# A nanobody against the serine face of an acyl carrier protein

A serine at the start of a helix, the position where acyl carrier proteins bear their phosphopantetheine arm, marks the site examined here. The target is an acyl carrier protein from Bacteroidota, and the binder is a 118-residue nanobody. All structures and changes in binding are computational predictions, with none measured experimentally.

Target sequence: MERKEVFEKLNEIFRDVLDNEEIELNDNTCADDIEEWTSLTHIQLIVEIEKTLKLRFTSEEILEWNNVGEMVDSILAK

Starting nanobody: QVQLVESGGGLVQAGGSLRLSCAASGSTSSIETVGWYRQAPGKERELVAAINPSDGRTYYADSVKGRFTISRDNAKNTVYLQMNSLKPEDTAVYYCAAFLGRPYKAYWGQGTQVTVSS

Predicted structure:
Amino acid sequence: MERKEVFEKLNEIFRDVLDNEEIELNDNTCADDIEEWTSLTHIQLIVEIEKTLKLRFTSEEILEWNNVGEMVDSILAK
Amino acid sequence: QVQLVESGGGLVQAGGSLRLSCAASGSTSSIETVGWYRQAPGKERELVAAINPSDGRTYYADSVKGRFTISRDNAKNTVYLQMNSLKPEDTAVYYCAAFLGRPYKAYWGQGTQVTVSS
Repeated sequence: MERKEVFEKLNEIFRDVLDNEEIELNDNTCADDIEEWTSLTHIQLIVEIEKTLKLRFTSEEILEWNNVGEMVDSILAK
Repeated sequence: QVQLVESGGGLVQAGGSLRLSCAASGSTSSIETVGWYRQAPGKERELVAAINPSDGRTYYADSVKGRFTISRDNAKNTVYLQMNSLKPEDTAVYYCAAFLGRPYKAYWGQGTQVTVSS
């Protein structure tokens, strides 16, 4: 899967889970940039990403990312 | 610092029920979300259910919807997982986790074993 394709899928997931169609992710996007991105919605986002992309993150991975770019790096390393 | 202690696990027959408790102590006012996770032998830890204790919003994994209920008692700083219609596939160590503020900090309990026999 290419980096561009991962971003396209993440945009769809974030917009749906966070109910905000204006979201446009980039490498530097972090939770502080999006009000709807809380610890509860983070849990929801992770579950939906794992389901949609058919992968599994470790408990440690989901707590390490500083931004979406690092999340995408983790996805691409699978 | 937040400390979490799970209790209520045990052995139960299929179709039975158990209620797990997650008692929090320490800096509990900073907890934004409490989640129940489970880990079966040879598998990665997976989310079961989560609750925001402040507003009561919840989220459930598809595999437990309609069978499990997460709830809170804020006076006791305790979150519960009511598990009904238990199946052998629910056998796992159940962990509670407390997520503080931003999604990047969590504290974990030691876990409680749930075993569902056929």

Numbering runs sequentially along each chain and follows no antibody scheme. Initially, binder Glu32 and Thr33 in CDR1 hydrogen-bond to target Ser39. Binder Leu47, Tyr59 and Phe99 cover target Ile43, Gln44 and Val47 along the same helix, while CDR3 also reaches target Ala31, Asp32 and Leu63. Each variant is built on, and compared with, the best design so far, called the current lead.

## CDR3 and the helix face

Arg102Phe, in CDR3, comes out ahead in the prediction and becomes the current lead. The arginine forms a salt bridge with target Asp32, whereas the phenylalanine lies across Cys30, Ala31, Asp32 and Asn66. Covering this patch with a flat ring appears to be worth more than the charge pair.

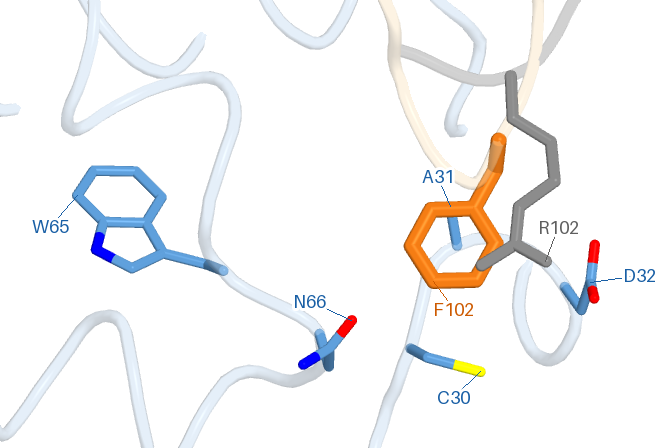
Arg102Phe, with the old side chain in gray, the new one in orange, and target Cys30, Ala31, Asp32, Trp65 and Asn66 in blue. Each close-up shows one of several predicted models, with close polar atoms joined by dashes; only those that persist from model to model count as bonds in the text.

Arg57Gln, Tyr59Asn, Phe99Val and Leu100Glu together make predicted binding far weaker. In the lead, binder Tyr59 rests on target Gln44 and Val47, and binder Phe99 on target Ile43 and Leu63, while the other two positions only graze the surface. The variant cannot be placed reliably. Loss of aromatic cover is a plausible cause, although no mutation is isolated.

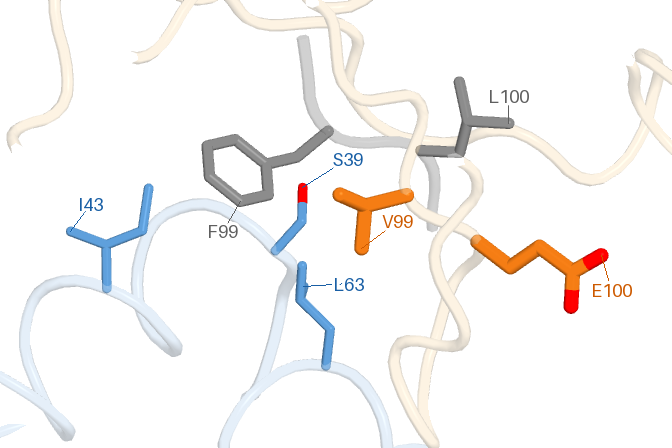
Phe99Val and Leu100Glu beside target Ser39, Ile43 and Leu63.

A variant with Thr33Val, Ala50Leu, Tyr59Arg and Tyr104His falls far behind in the prediction, and its binding geometry is uncertain. In the lead, binder Thr33 hydrogen-bonds to target Ser39 and the Leu40 backbone, which a valine side chain cannot do. Binder Tyr104 meets target Thr38, Ser39 and His42. Disturbing either position could matter, as could added bulk at 50 or a charge near target Val47.

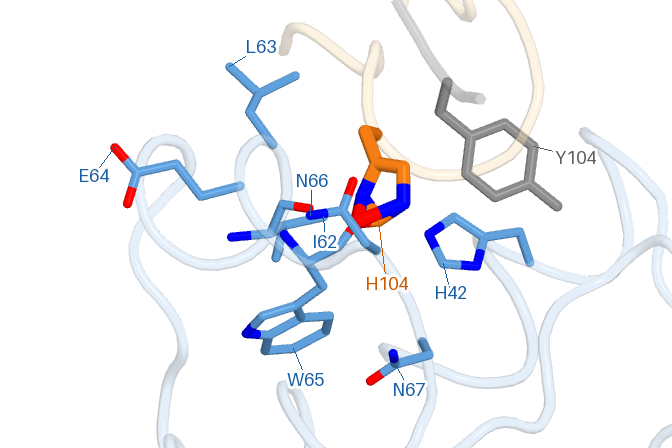
Tyr104His with target His42 and the stretch from Ile62 to Asn67.

With Phe102Asp, predicted binding is far weaker, and no dependable complex emerges. The mutation removes the ring from the patch around target Ala31 and would bring a carboxylate near target Asp32, so repulsion may compound the lost packing.

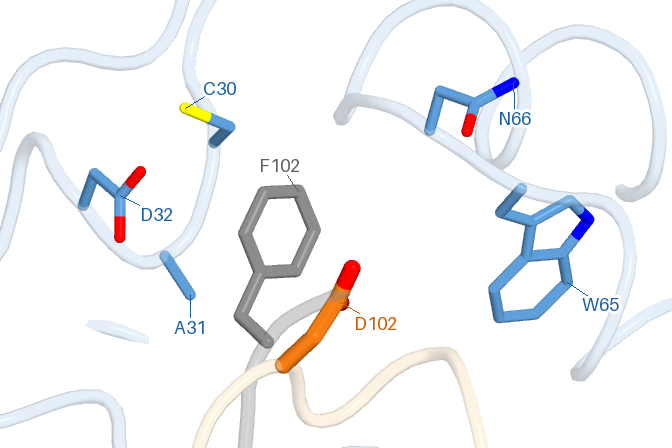
Phe102Asp near target Cys30, Ala31, Asp32 and Asn66.

Combining Tyr59Phe, Phe102Leu, Tyr104His and Ala106Thr weakens predicted binding. Binder Leu102 keeps target Ala31 but shifts toward Trp37, Thr38, Ser39 and His42, while binder His104 moves to target Leu63, giving up the tyrosine's hydrogen bond to the Thr38 backbone. Positions 59 and 106 retain their partners, which points tentatively to the rearranged CDR3.

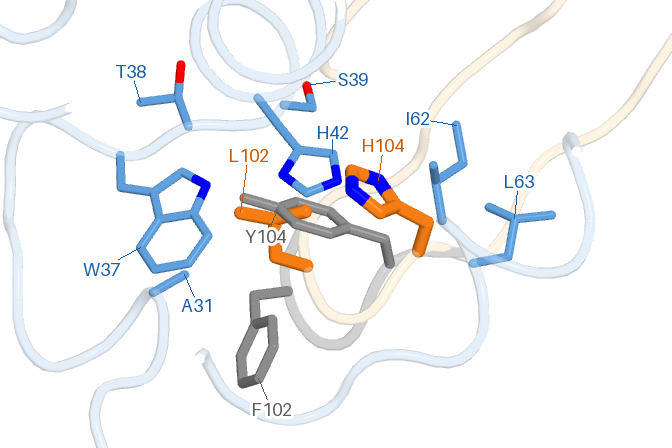
Phe102Leu and Tyr104His among target Ala31, Trp37, Thr38, Ser39, His42 and Leu63.

Phe102Ser comes out behind in the prediction. The small serine leaves the ring's patch and only brushes target Ser39. Binder Pro103 picks up target Ala31 and His42, but binder Glu32 loses its bond to the Ser39 backbone and Phe99 loses target Leu63. The ring may therefore help seat other parts of the interface.

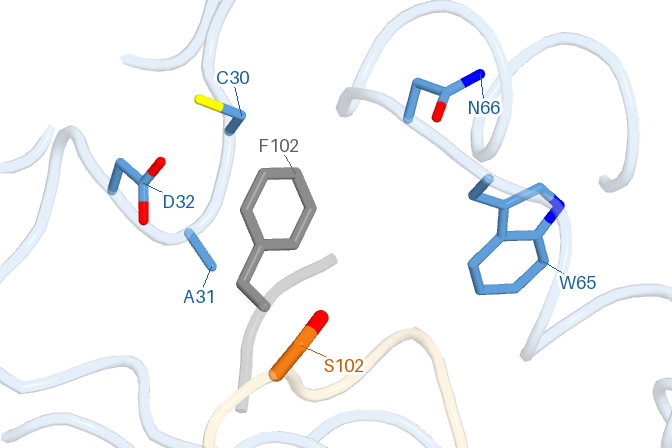
Phe102Ser beside target Cys30, Ala31, Asp32 and Asn66.

For Thr33Phe, Tyr59Arg, Phe102Met and Tyr104Phe together, predicted binding is far weaker. A bulky ring replaces the threonine that bonds to target Ser39 and Leu40, and positions 59 and 102 lose their aromatic character. With no trustworthy placement of the nanobody, these contributions cannot be separated.

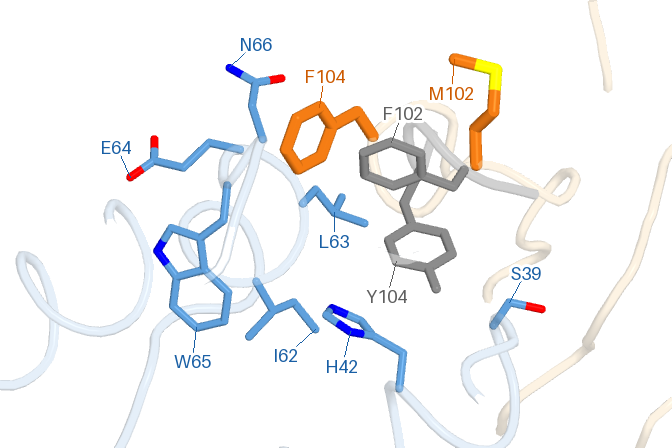
Tyr104Phe and Phe102Met, laid onto the earlier design's pose, with target Ser39, His42, Leu63 and Asn66.

## Around target Ser39 and its flanking patches

Glu32Gln, in CDR1, puts the design far behind in the prediction. Glutamate hydrogen-bonds to target Ser39 and its backbone and also nestles against it. Glutamine keeps only the bond to the serine itself, and binder Phe102 loses target Asp32. Backbone amides at the start of a helix often favor a negative charge, which may explain why so modest a substitution costs so much.

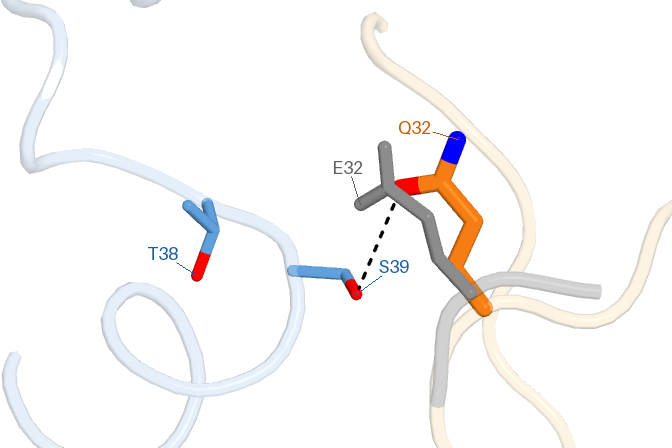
Glu32Gln next to target Thr38 and Ser39.

Phe99Asn, in CDR3, gives far weaker predicted binding and no reliable complex. Phenylalanine spans target Ile43 and Leu63, and a short, polar amide is probably a poor partner for these aliphatic side chains.

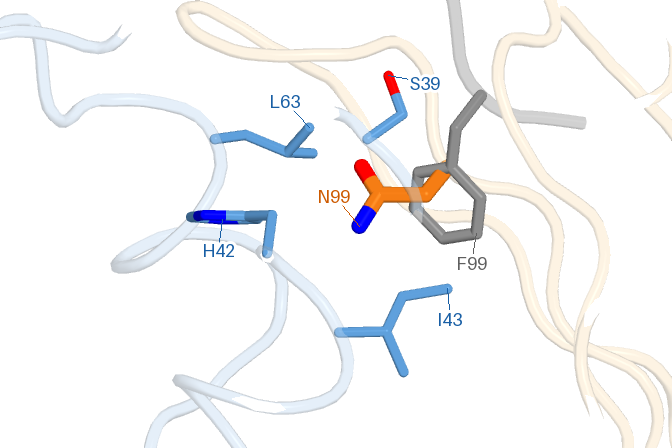
Phe99Asn with target Ser39, His42, Ile43 and Leu63.

The Glu32Tyr variant trails far behind in the prediction, with its position on the target unresolved. Tyrosine can form hydrogen bonds, but it is bulky and, like glutamine, neutral. This is consistent with a preference for a carboxylate at target Ser39.

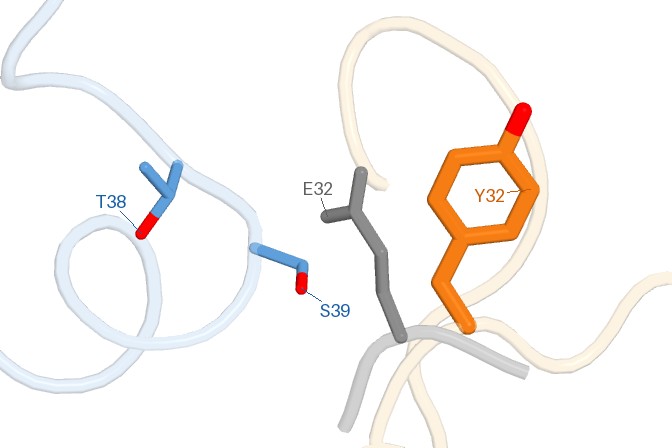
Glu32Tyr beside target Thr38 and Ser39.

Phe102Leu on its own makes predicted binding weaker. Of the ring's target partners, leucine retains only Ala31, and binder Glu32 loses its bond to the backbone of target Ser39. Hydrophobicity alone seems not to replace a broad, flat surface.

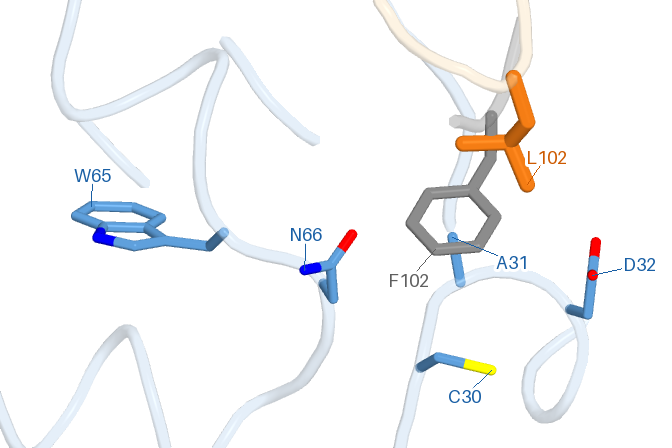
Phe102Leu near target Cys30, Ala31, Asp32 and Asn66.

Asn52Thr, in CDR2, leaves predicted binding about the same and is not carried forward. Asparagine skims target Leu40, while threonine makes fuller contact with it. That extra contact apparently adds little.

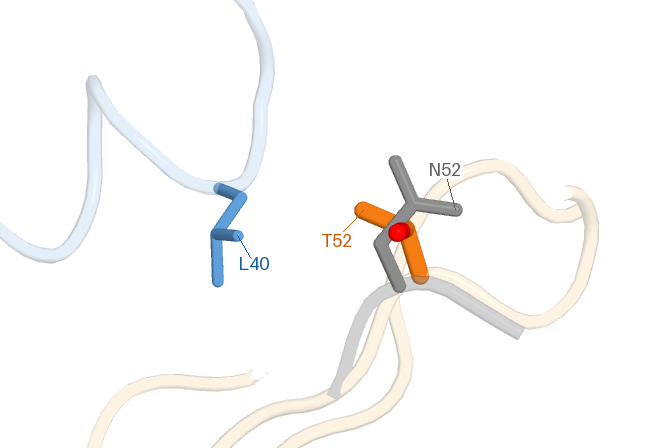
Asn52Thr next to target Leu40.

Together, Glu32Ile, Tyr59Phe, Phe99Leu and Ala106Thr come out far behind in the prediction, without a credible bound arrangement. Isoleucine cannot reproduce the hydrogen bonds to target Ser39, and leucine offers less surface to target Ile43 and Leu63. The single mutations at binder position 32 make Glu32Ile a likely contributor, though it is not isolated here.

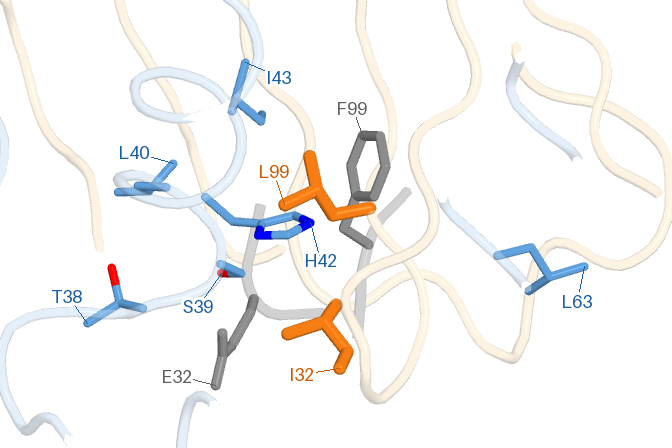
Phe99Leu and Glu32Ile with target Thr38, Ser39, Ile43 and Leu63.

## Aromatic positions in CDR2 and CDR3

Tyr104Phe strengthens predicted binding, and this variant becomes the current lead. Removing the hydroxyl gives up the hydrogen bond to the backbone of target Thr38. The ring stays against Thr38, Ser39 and His42 and gains Ala31 and Trp37, although binder Phe102 loses target Asn66. Broader packing seems to outweigh the polar bond. The same mutation appears in an earlier variant that falls far behind, showing how a group of changes can mask a favorable one.

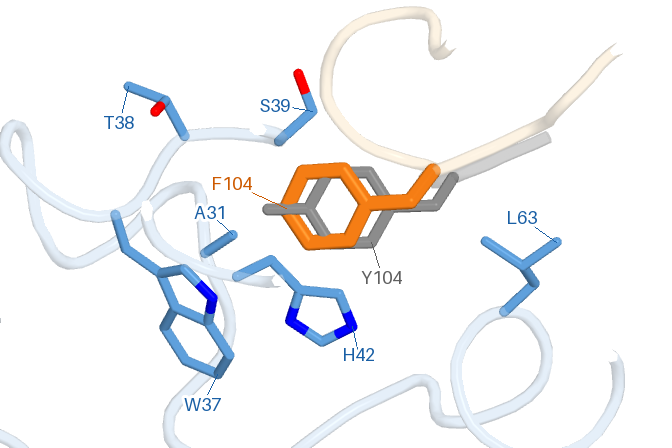
Tyr104Phe among target Ala31, Trp37, Thr38, Ser39 and His42.

With Glu32Phe, Ala50Leu, Phe99Trp and Phe102Tyr, predicted binding is far weaker and the docking is uncertain. Every mutation enlarges a side chain, including the alanine that just reaches target Leu40 and Ile43, and the carboxylate facing target Ser39 disappears. Crowding and lost hydrogen bonds are both plausible, so tyrosine at 102 cannot be judged separately.

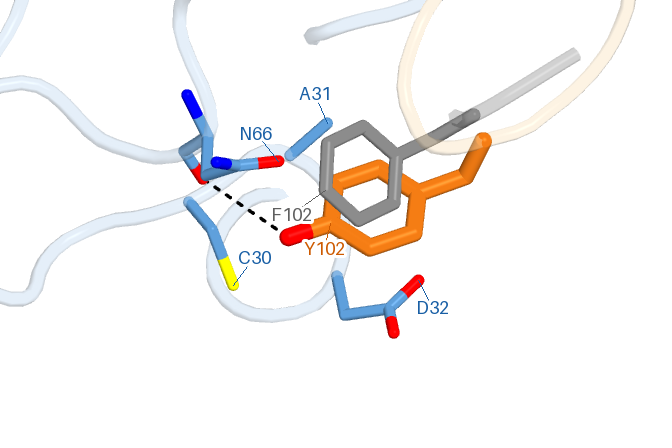
Phe102Tyr beside target Cys30, Ala31, Asp32 and Asn66.

Asn52Ser, Pro53Ile, Tyr59Trp and Lys105Asp jointly come out ahead in the prediction, and all four pass into the current lead. Binder Trp59 covers target Gln44 and Val47, as tyrosine does. Binder Ser52 still grazes target Leu40, Ile53 has no steady target partner, and Asp105 now lightly meets target Leu63. The salt bridge from framework Asp62 to target Lys51 is lost. The larger ring or altered loop shapes might help, but the contacts do not explain the gain.

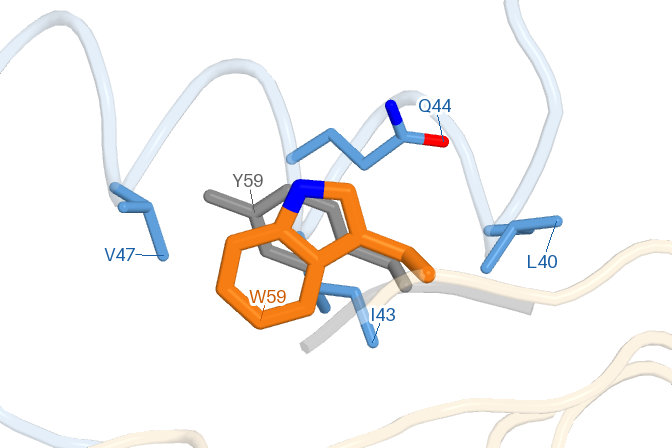
Tyr59Trp with target Leu40, Ile43, Gln44 and Val47.

Phe102Ile makes predicted binding far weaker. Isoleucine keeps target Ala31 but leaves Cys30, Asp32 and Asn66, which the lead has regained, for Trp37, Thr38, Ser39 and His42. Binder Phe104 loses target Ala31 and gains Ile43 and Leu63, while binder Glu32 loses its bond to the Ser39 backbone. The branched side chain appears to intrude on the site of Phe104 and unsettle CDR1.

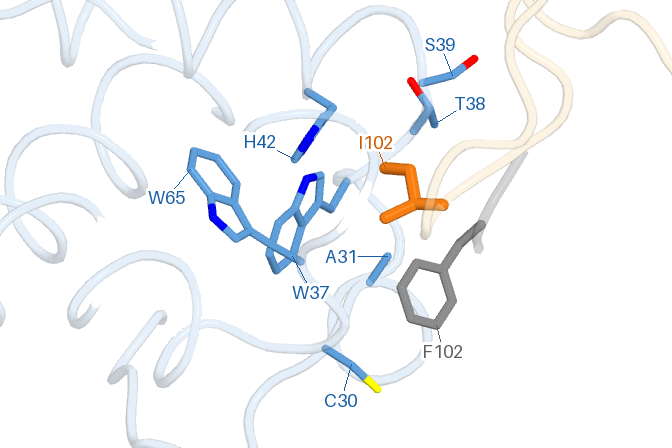
Phe102Ile among target Cys30, Ala31, Trp37, Thr38, Ser39 and His42.

## The interface as a whole

The best design overall carries Asn52Ser, Pro53Ile, Tyr59Trp, Arg102Phe, Tyr104Phe and Lys105Asp. Its predicted binding is far stronger than that of the starting nanobody, and its interface is modelled with confidence.

Final nanobody: QVQLVESGGGLVQAGGSLRLSCAASGSTSSIETVGWYRQAPGKERELVAAISISDGRTWYADSVKGRFTISRDNAKNTVYLQMNSLKPEDTAVYYCAAFLGFPFDAYWGQGTQVTVSS

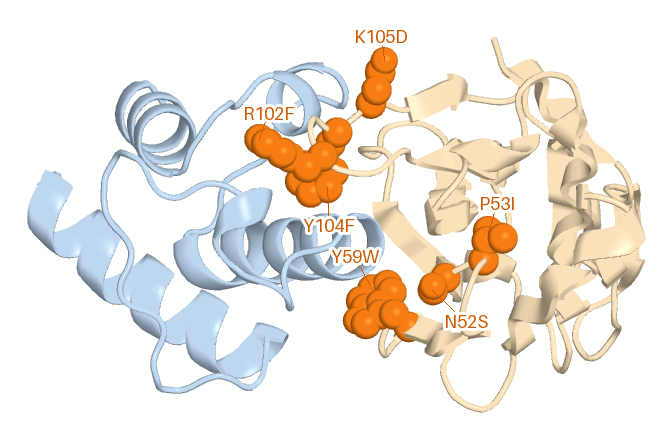
The final complex, with the target in pale blue, the binder in pale orange, and side chains that differ from the start as orange spheres.

The predictions favor a polar anchor at target Ser39, flanked by aromatic packing. The anchor consists of a glutamate at binder position 32, supported by Thr33, whose role is inferred from its contacts and from grouped mutations only. In CDR3, phenylalanine is preferred at 99 for target Ile43 and Leu63, at 102 for target Cys30, Ala31, Asp32 and Asn66, and at 104 for the surface around target Trp37 and His42. Every lead also has an aromatic residue at 59 over target Gln44 and Val47, although the benefit of tryptophan itself is not isolated.

The predictions disfavor neutral replacements for binder Glu32, a small polar residue at 99, and charged, small or aliphatic residues at 102. They also suggest that a salt bridge or hydrogen bond in CDR3 can be traded for wider ring contact, whereas the CDR1 bonds to target Ser39 are best preserved.